The surface this nanobody covers is largely helical, with tyrosines, a proline and acidic side chains bordered by loops. It belongs to an ArsC family transcriptional regulator from a Clostridiales bacterium.

Target sequence: MSIQLYFHKRNFDTQKAERYFKERRIPYQAMDLKKHRLGQKEVELFIRASSARDILDLEDIKVKSHPVAYTNNTQTIIDYVLENPRLLRTPIIRNGNRVMFGFDEKALESLTTQ

Starting nanobody: QVQLQESGGGLVQAGGSLRLSCAASGFLVSTYTNGWYRQAPGKEREFVAWIFRRGDTAYADSVKGRFTISRDNAKNTVYLQMNSLKPEDTAVYYCARVETGYFGDEIYWGQGTQVTVSS

Predicted structure:
């Protein structure tokens, strides 16, 4: 089990996820996107777990106003996310090839037991 | 040293066409996202079209099918072909460039060119 928690801010869901892991003594690697540079393969993995537009934090006013919000072109979205990870909705929780977004206790239980 | 210079605006009859140009200097248009916004009197500036680095495009619903954004990388120029013009297209049109930072983006604007669609 190799849990990675991706974030660029400690929003409520990120705090909940960290608390969930700490309380259950689940080891995880904190992937602070201010320090960790995303790779193409990582972003492709996130997209496979959802969709290209769904990885974007479209509830954030700065992301809504970004040109990337006007396109469905997957490669263009990847380009922008690699250059500006704050466009991602977070947290992103990864165990190997399995990925989930946000905080959902049932989803986290499933992610951590398989 | 980044400069965006619009040209090609003017007065045109409804149903007519215009081609706007945005000559860029201090950067290569092929390496940025560029686009057009417009602002009618008493209204907020609104999105018209983007052309992304890969050449894919996006349009506001109000101009889809009538306007085409393009670029000529050799001339370092972005274009807006405007067909089937309507009086409601009357506005100052601004060339725009997105500057992408790791955790911040800004839009740089040109000076604007007036488009007036009449009768």
């Amino acid at each position: 089990m190799s849990i990675q928690l991706y974030f660029h801010k400690r929003n409520f869901d990120t705090q909940k996820a960290e608390r969930y892991f700490k309380e259950r003594r689940i080891p995880y690697q904190a992937m602070d996107l201010k320090k960790h540079r995303l790779g193409q393969k990582e972003v492709e993995l996130f997209i496979r777990a959802s969709s290209a537009r769904d990885i974007l934090d479209l509830e954030d006013i700065k992301v809504k106003s970004h040109p990337v919000a006007y396109t469905n072109n997957t490669q263009t979205i990847i380009d922008y996310v690699l250059e500006n990870p704050r466009l991602l909705r977070t947290p992103i929780i990864r165990n190997g090839n399995r990925v989930m977004f946000g905080f959902d206790e049932k989803a986290l239980e499933s992610l951590t037991t398989q | 040293q980044v400069q965006l210079q619009e040209s090609g605006g003017g007065l045109v009859q409804a149903g007519g066409s215009l081609r706007l140009s945005c000559a860029a200097s201090g950067f290569l248009v092929s390496t940025y996202t560029n686009g057009w916004y417009r602002q009618a009197p008493g209204k907020e500036r609104e999105f018209v079209a983007w052309i992304f680095r890969r050449g894919d495009t996006a349009y506001a619903d109000s101009v889809k099918g009538r306007f085409t954004i393009s670029r000529d990388n050799a001339k370092n120029t972005v274009y807006l072909q405007m067909n089937s013009l309507k009086p409601e297209d009357t506005a100052v049109y601004y060339c725009a460039r997105v500057e992408t930072g790791y955790f911040g983006d800004e839009i740089y604007w040109g000076q604007g060119t007036q488009v007036t669609v009449s009768s």

All structures and binding effects described here are computed predictions, not laboratory measurements. Numbering is sequential along each chain. Replacements are always in the binder, and each trial is compared with the template, the best design so far.

## Trial 1: D56S

Up, down, or flat: binding after D56S?

Prediction: Sharply down. In the binder's CDR2, D56 hydrogen-bonds to target T76 and rests against N73. Serine may be too short to do the same, but the variant cannot be placed reliably, so the cause is uncertain.

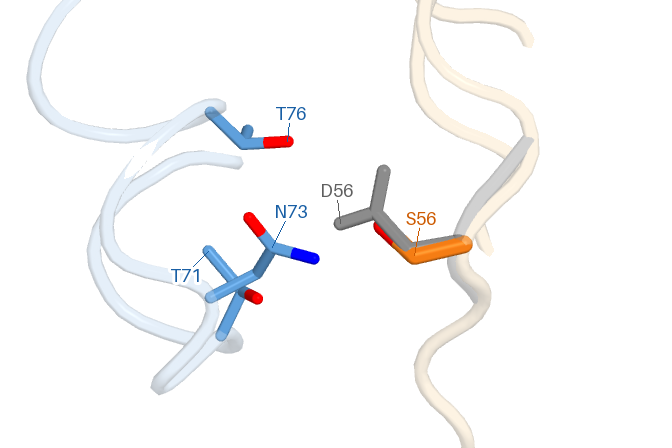
D56S laid onto the template's pose, with the old side chain gray, the new one orange, and target T71, N73 and T76 blue. Each close-up shows one of several predicted models, with close polar atoms joined by dashes; a bond that most other predictions lack is treated as absent in the text.

## Trial 2: R54I

How is binding affected by R54I?

Prediction: Negatively. This CDR2 arginine forms a salt bridge with target D79 and lies against Q75. Isoleucine only grazes target N73, Q75 and T76, probably lacking both the reach and the charge needed.

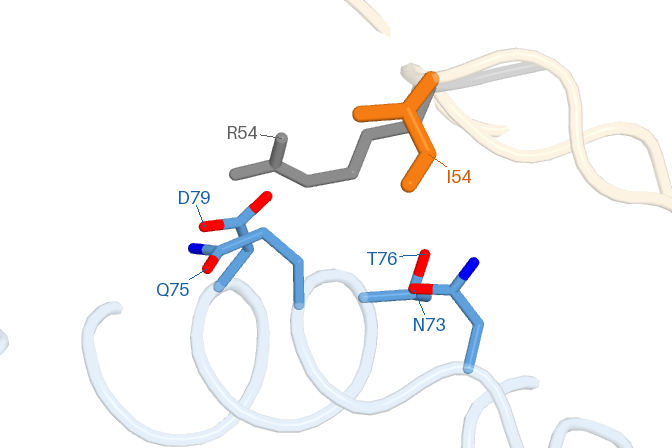
R54I beside target N73, Q75, T76 and D79.

## Trial 3: F52L

Should F52L go into the affinity-maturation round?

Prediction: No; it seems to undermine binding. The CDR2 ring sits among target P67, T71, T76 and Y80. Leucine may fill that space less well, though it yields no dependable pose to inspect.

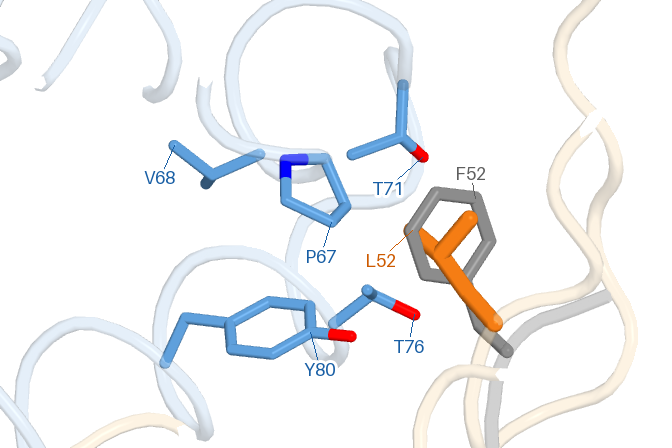
F52L among target P67, V68, T71, T76 and Y80.

## Trial 4: R53L

Is binding up, down, or flat after R53L?

Prediction: Down. Binder R53, also in CDR2, forms a salt bridge with target E83. Leucine is uncharged and finds no lasting contact.

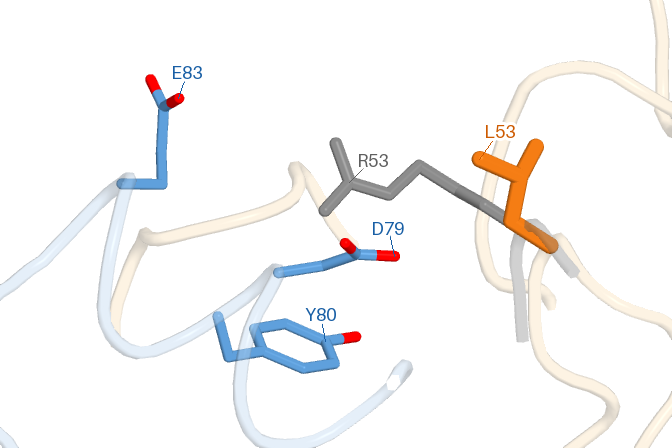
R53L near target D79, Y80 and E83.

## Trial 5: R53G

How does R53G affect binding?

Prediction: Negatively. Glycine also gives up the bridge to target E83. Since a bulky residue and a tiny one both fall short, the missing charge pair is the likely common cause.

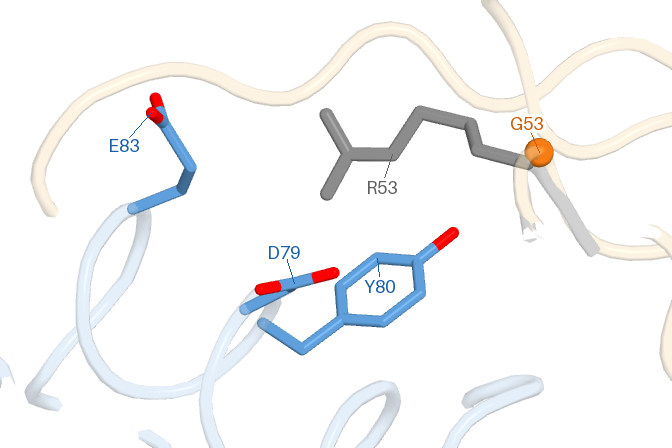
R53G near target D79, Y80 and E83.

## Trial 6: T100S

Does T100S belong in the affinity-maturation round?

Prediction: Yes; it seems to boost binding. This CDR3 threonine only brushes target Y80 and E83, whereas serine settles against E83, perhaps because shedding a methyl group allows a closer fit. Binder D105 stops packing against target H66, but the variant still becomes the template.

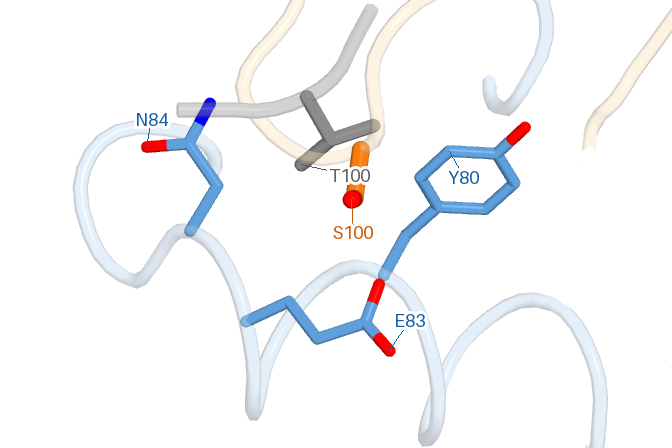
T100S beside target Y80, E83 and N84.

## Trial 7: F52L

Up, down, or flat: binding after F52L on the new template?

Prediction: Far down. Leucine keeps the ring's target partners, P67, T71, T76 and Y80, and contacts appear elsewhere, including binder W50 with target H66. The contacts do not explain the drop, although a flat ring may fit better than a branched chain.

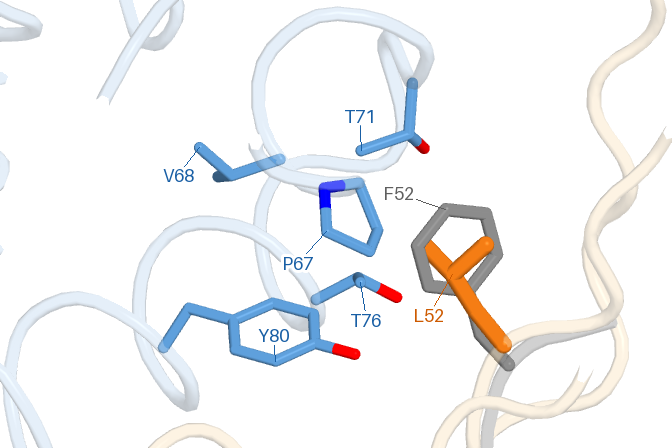
F52L with target P67, V68, T71, T76 and Y80.

## Trial 8: T33Q+F52Q+R53Y

How is binding affected by T33Q+F52Q+R53Y?

Prediction: Very negatively. In the template, T33 of CDR1 touches target P67 and hydrogen-bonds to Y80. It goes along with the binder's F52 ring and R53 salt bridge, and no trustworthy pose remains. The blame cannot be apportioned.

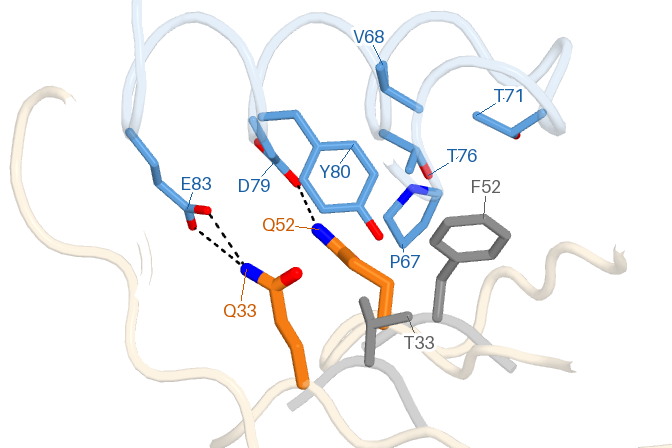
F52Q and T33Q among target P67, T71, T76, Y80 and their neighbours.

## Trial 9: R53Q+R54T+S100Y

Should R53Q+R54T+S100Y enter affinity maturation?

Prediction: No; it seems to weaken binding severely. The binder loses the arginines that pair with target E83 and D79, while a large ring replaces the serine against E83. Charge and bulk could both matter, but the pose is too uncertain to tell.

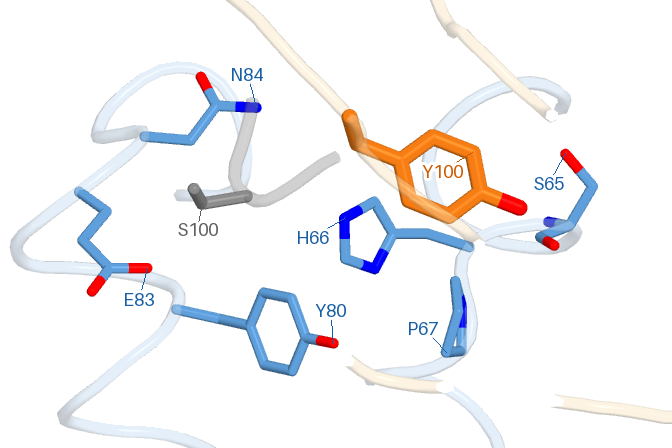
S100Y laid onto the template's pose, near target S65, H66, P67, Y80, E83 and N84.

## Trial 10: R54S

Does binding go up, go down, or stay flat after R54S?

Prediction: Steeply down. Serine merely skims target T76, giving up arginine's contacts with D79 and Q75. Neither this polar residue nor the earlier isoleucine stands in, suggesting a need for length and positive charge.

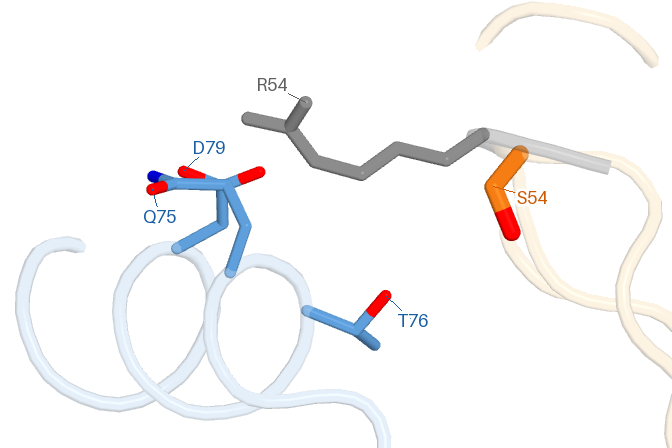
R54S beside target Q75, T76 and D79.

## Trial 11: F52Y+G101Y+E106K

How does F52Y+G101Y+E106K affect binding?

Prediction: Positively. Binder Y52 keeps the ring's packing and adds a hydrogen bond to the backbone of target P67. In CDR3, position 101 trades a faint touch on target N84 for one on E83, and position 106 has no stable contact before or after. Among other gains, binder F103 and target E83 form a hydrogen bond between their backbones.

All three replacements enter the template, though this trial alone cannot divide the credit.

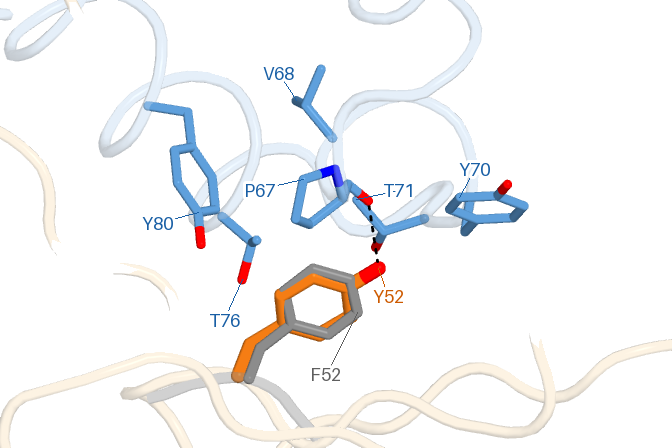
F52Y among target P67, V68, Y70, T71, T76 and Y80.

## Trial 12: T33E+W50V+Y52I

Should T33E+W50V+Y52I go into the affinity-maturation round?

Prediction: No; binding seems to suffer greatly. In CDR2, W50 covers target P67 and Y70, and binder Y52 also meets P67. Both rings give way to smaller branched chains, while a charged residue replaces the threonine bonded to target Y80. Lost aromatic packing is a plausible cause, but no reliable pose emerges.

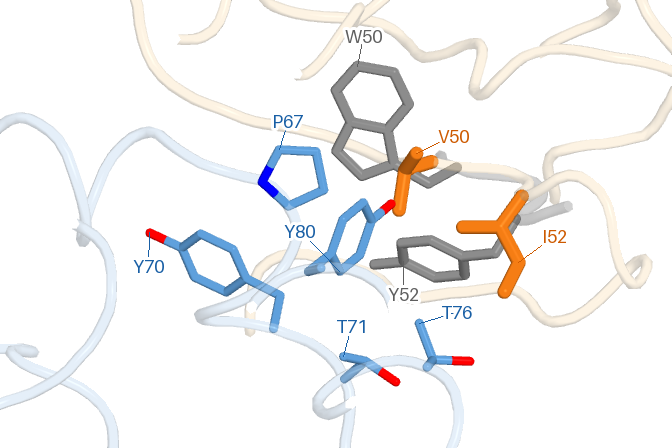
Y52I and W50V beside target P67, Y70, T71, T76 and Y80.

## Trial 13: Y52F

Up, down, or flat: binding after Y52F?

Prediction: Down. Removing the hydroxyl preserves the packing but loses the bond to the backbone of target P67, and a new bond from binder D56 to target T71 does not make up for it. This reversal isolates Y52 as a contributor to the gain in trial 11.

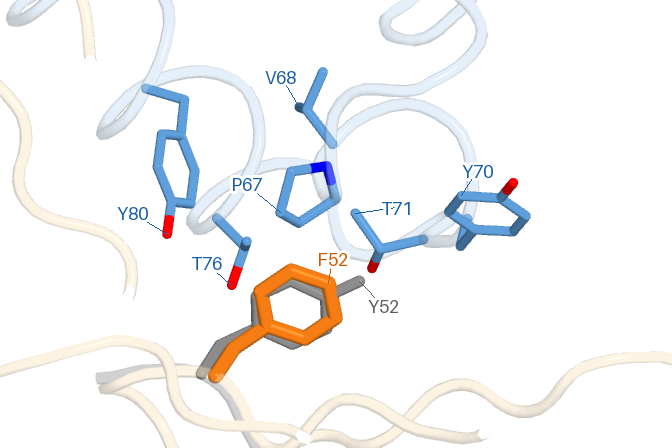
Y52F among target P67, V68, Y70, T71, T76 and Y80.

## Trial 14: Y101L

How is binding affected by Y101L?

Prediction: Very negatively. Tyrosine only grazes target E83, and leucine grazes E83 and N84, so direct contacts explain little. The backbone bond between binder F103 and target E83 disappears, hinting that the tyrosine helps shape CDR3.

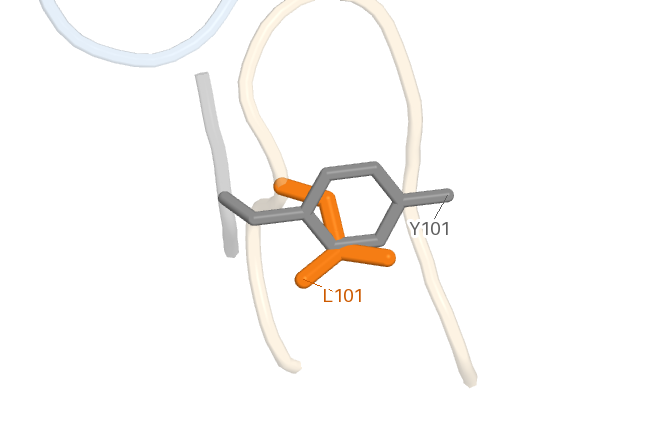
Y101L, with no target residue close enough to draw.

## Trial 15: S100Y

Is S100Y one to take into affinity maturation?

Prediction: No; it seems to undermine binding badly. In this template, the serine both touches and hydrogen-bonds to target E83. Tyrosine lies against target Y80 and E83 without that bond. The backbone bonds from binder F103 and G104 to target E83 and N84 also vanish, so the extra bulk probably displaces the loop.

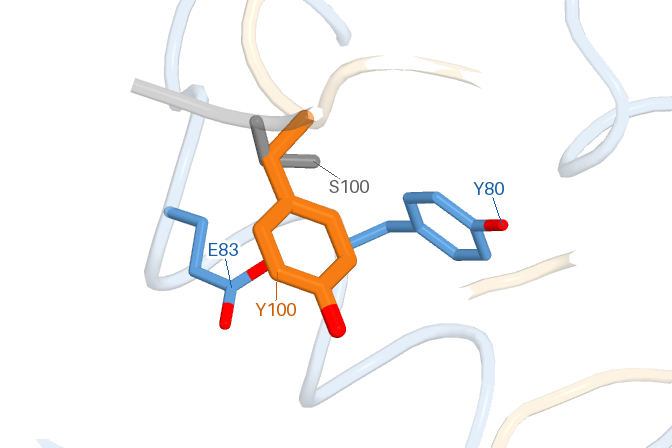
S100Y beside target Y80 and E83.

## Trial 16: Y52E+S100R+Y102I

Is binding up, down, or flat after Y52E+S100R+Y102I?

Prediction: Far down. Glutamate at binder position 52 keeps none of the ring's contacts. In CDR3, Y102 bonds to the backbones of target L33 and H36 and leans on R37 and P85; isoleucine instead makes only a backbone bond to target N84.

Binder R100 gains a salt bridge with target E83, but the pose shifts and binder R53 loses its own. New framework contacts, such as binder E44 with target K64, apparently cannot offset the combined losses.

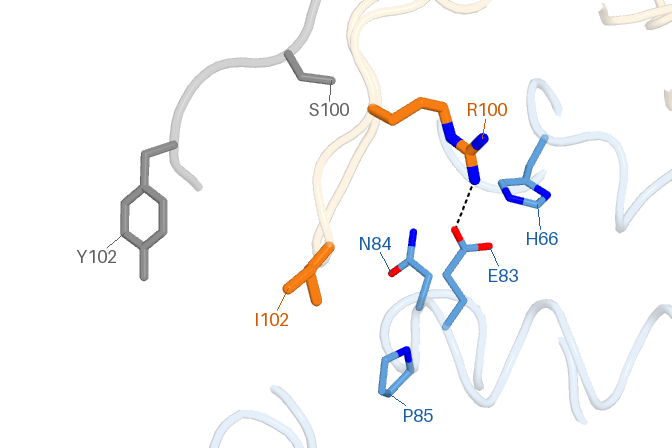
Y102I and S100R near target H66, E83, N84 and P85, with the old binder laid onto the new pose.

## Trial 17: V98F

How does V98F affect binding?

Prediction: Positively. This CDR3 valine reaches only target P67, while phenylalanine spans H66, P67 and Y80, apparently filling spare room among their rings. Binder D105 lets go of target H66, and binder F103 loses its backbone bond to target E83, but the broader packing seems to outweigh both. V98F is carried forward.

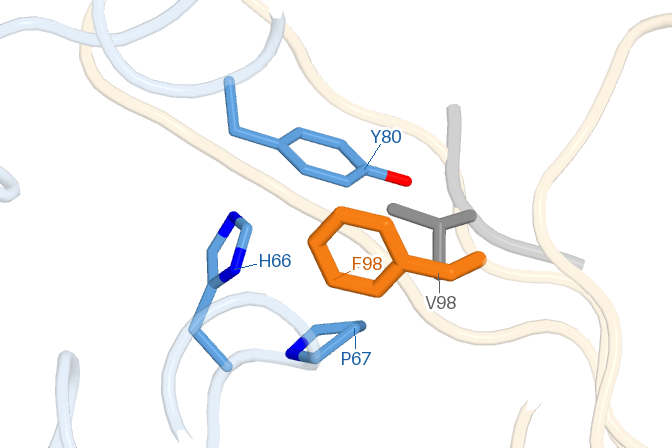
V98F beside target H66, P67 and Y80.

## The resulting design

The best design carries F52Y+V98F+T100S+G101Y+E106K. It is predicted to bind far better than the starting nanobody, with a confidently modelled interface.

Final sequence: QVQLQESGGGLVQAGGSLRLSCAASGFLVSTYTNGWYRQAPGKEREFVAWIYRRGDTAYADSVKGRFTISRDNAKNTVYLQMNSLKPEDTAVYYCARFESYYFGDKIYWGQGTQVTVSS

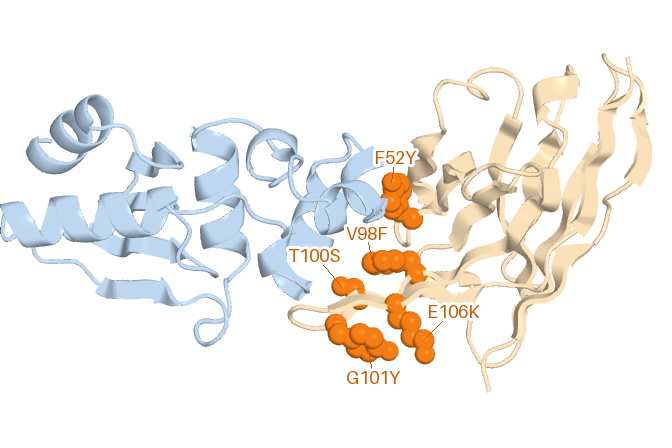
The whole complex, with the target pale blue, the binder pale orange, and side chains that differ from the start as orange spheres.

## What this target wants

The predictions favor aromatic side chains around target P67, Y70 and Y80. Binder Y52 supplies both a ring and a hydrogen bond, F98 broadens the packing, and F47 and W50 cover target Y70. The acidic patch at target E83 and D79 favors long, positive side chains at binder positions 53 and 54, while aspartate at 56 suits target T76.

In CDR3, the predictions favor a small serine at 100 and tyrosine over leucine at 101. Binder Y102 and F103 reach the target loop around L33, although they, like the binder's T33, F47, W50 and K106, are never tested alone.

The changes to avoid are removing either arginine, shortening D56 to serine, enlarging position 100, and giving up the ring at 52, even for a residue that appears to touch the same neighbours.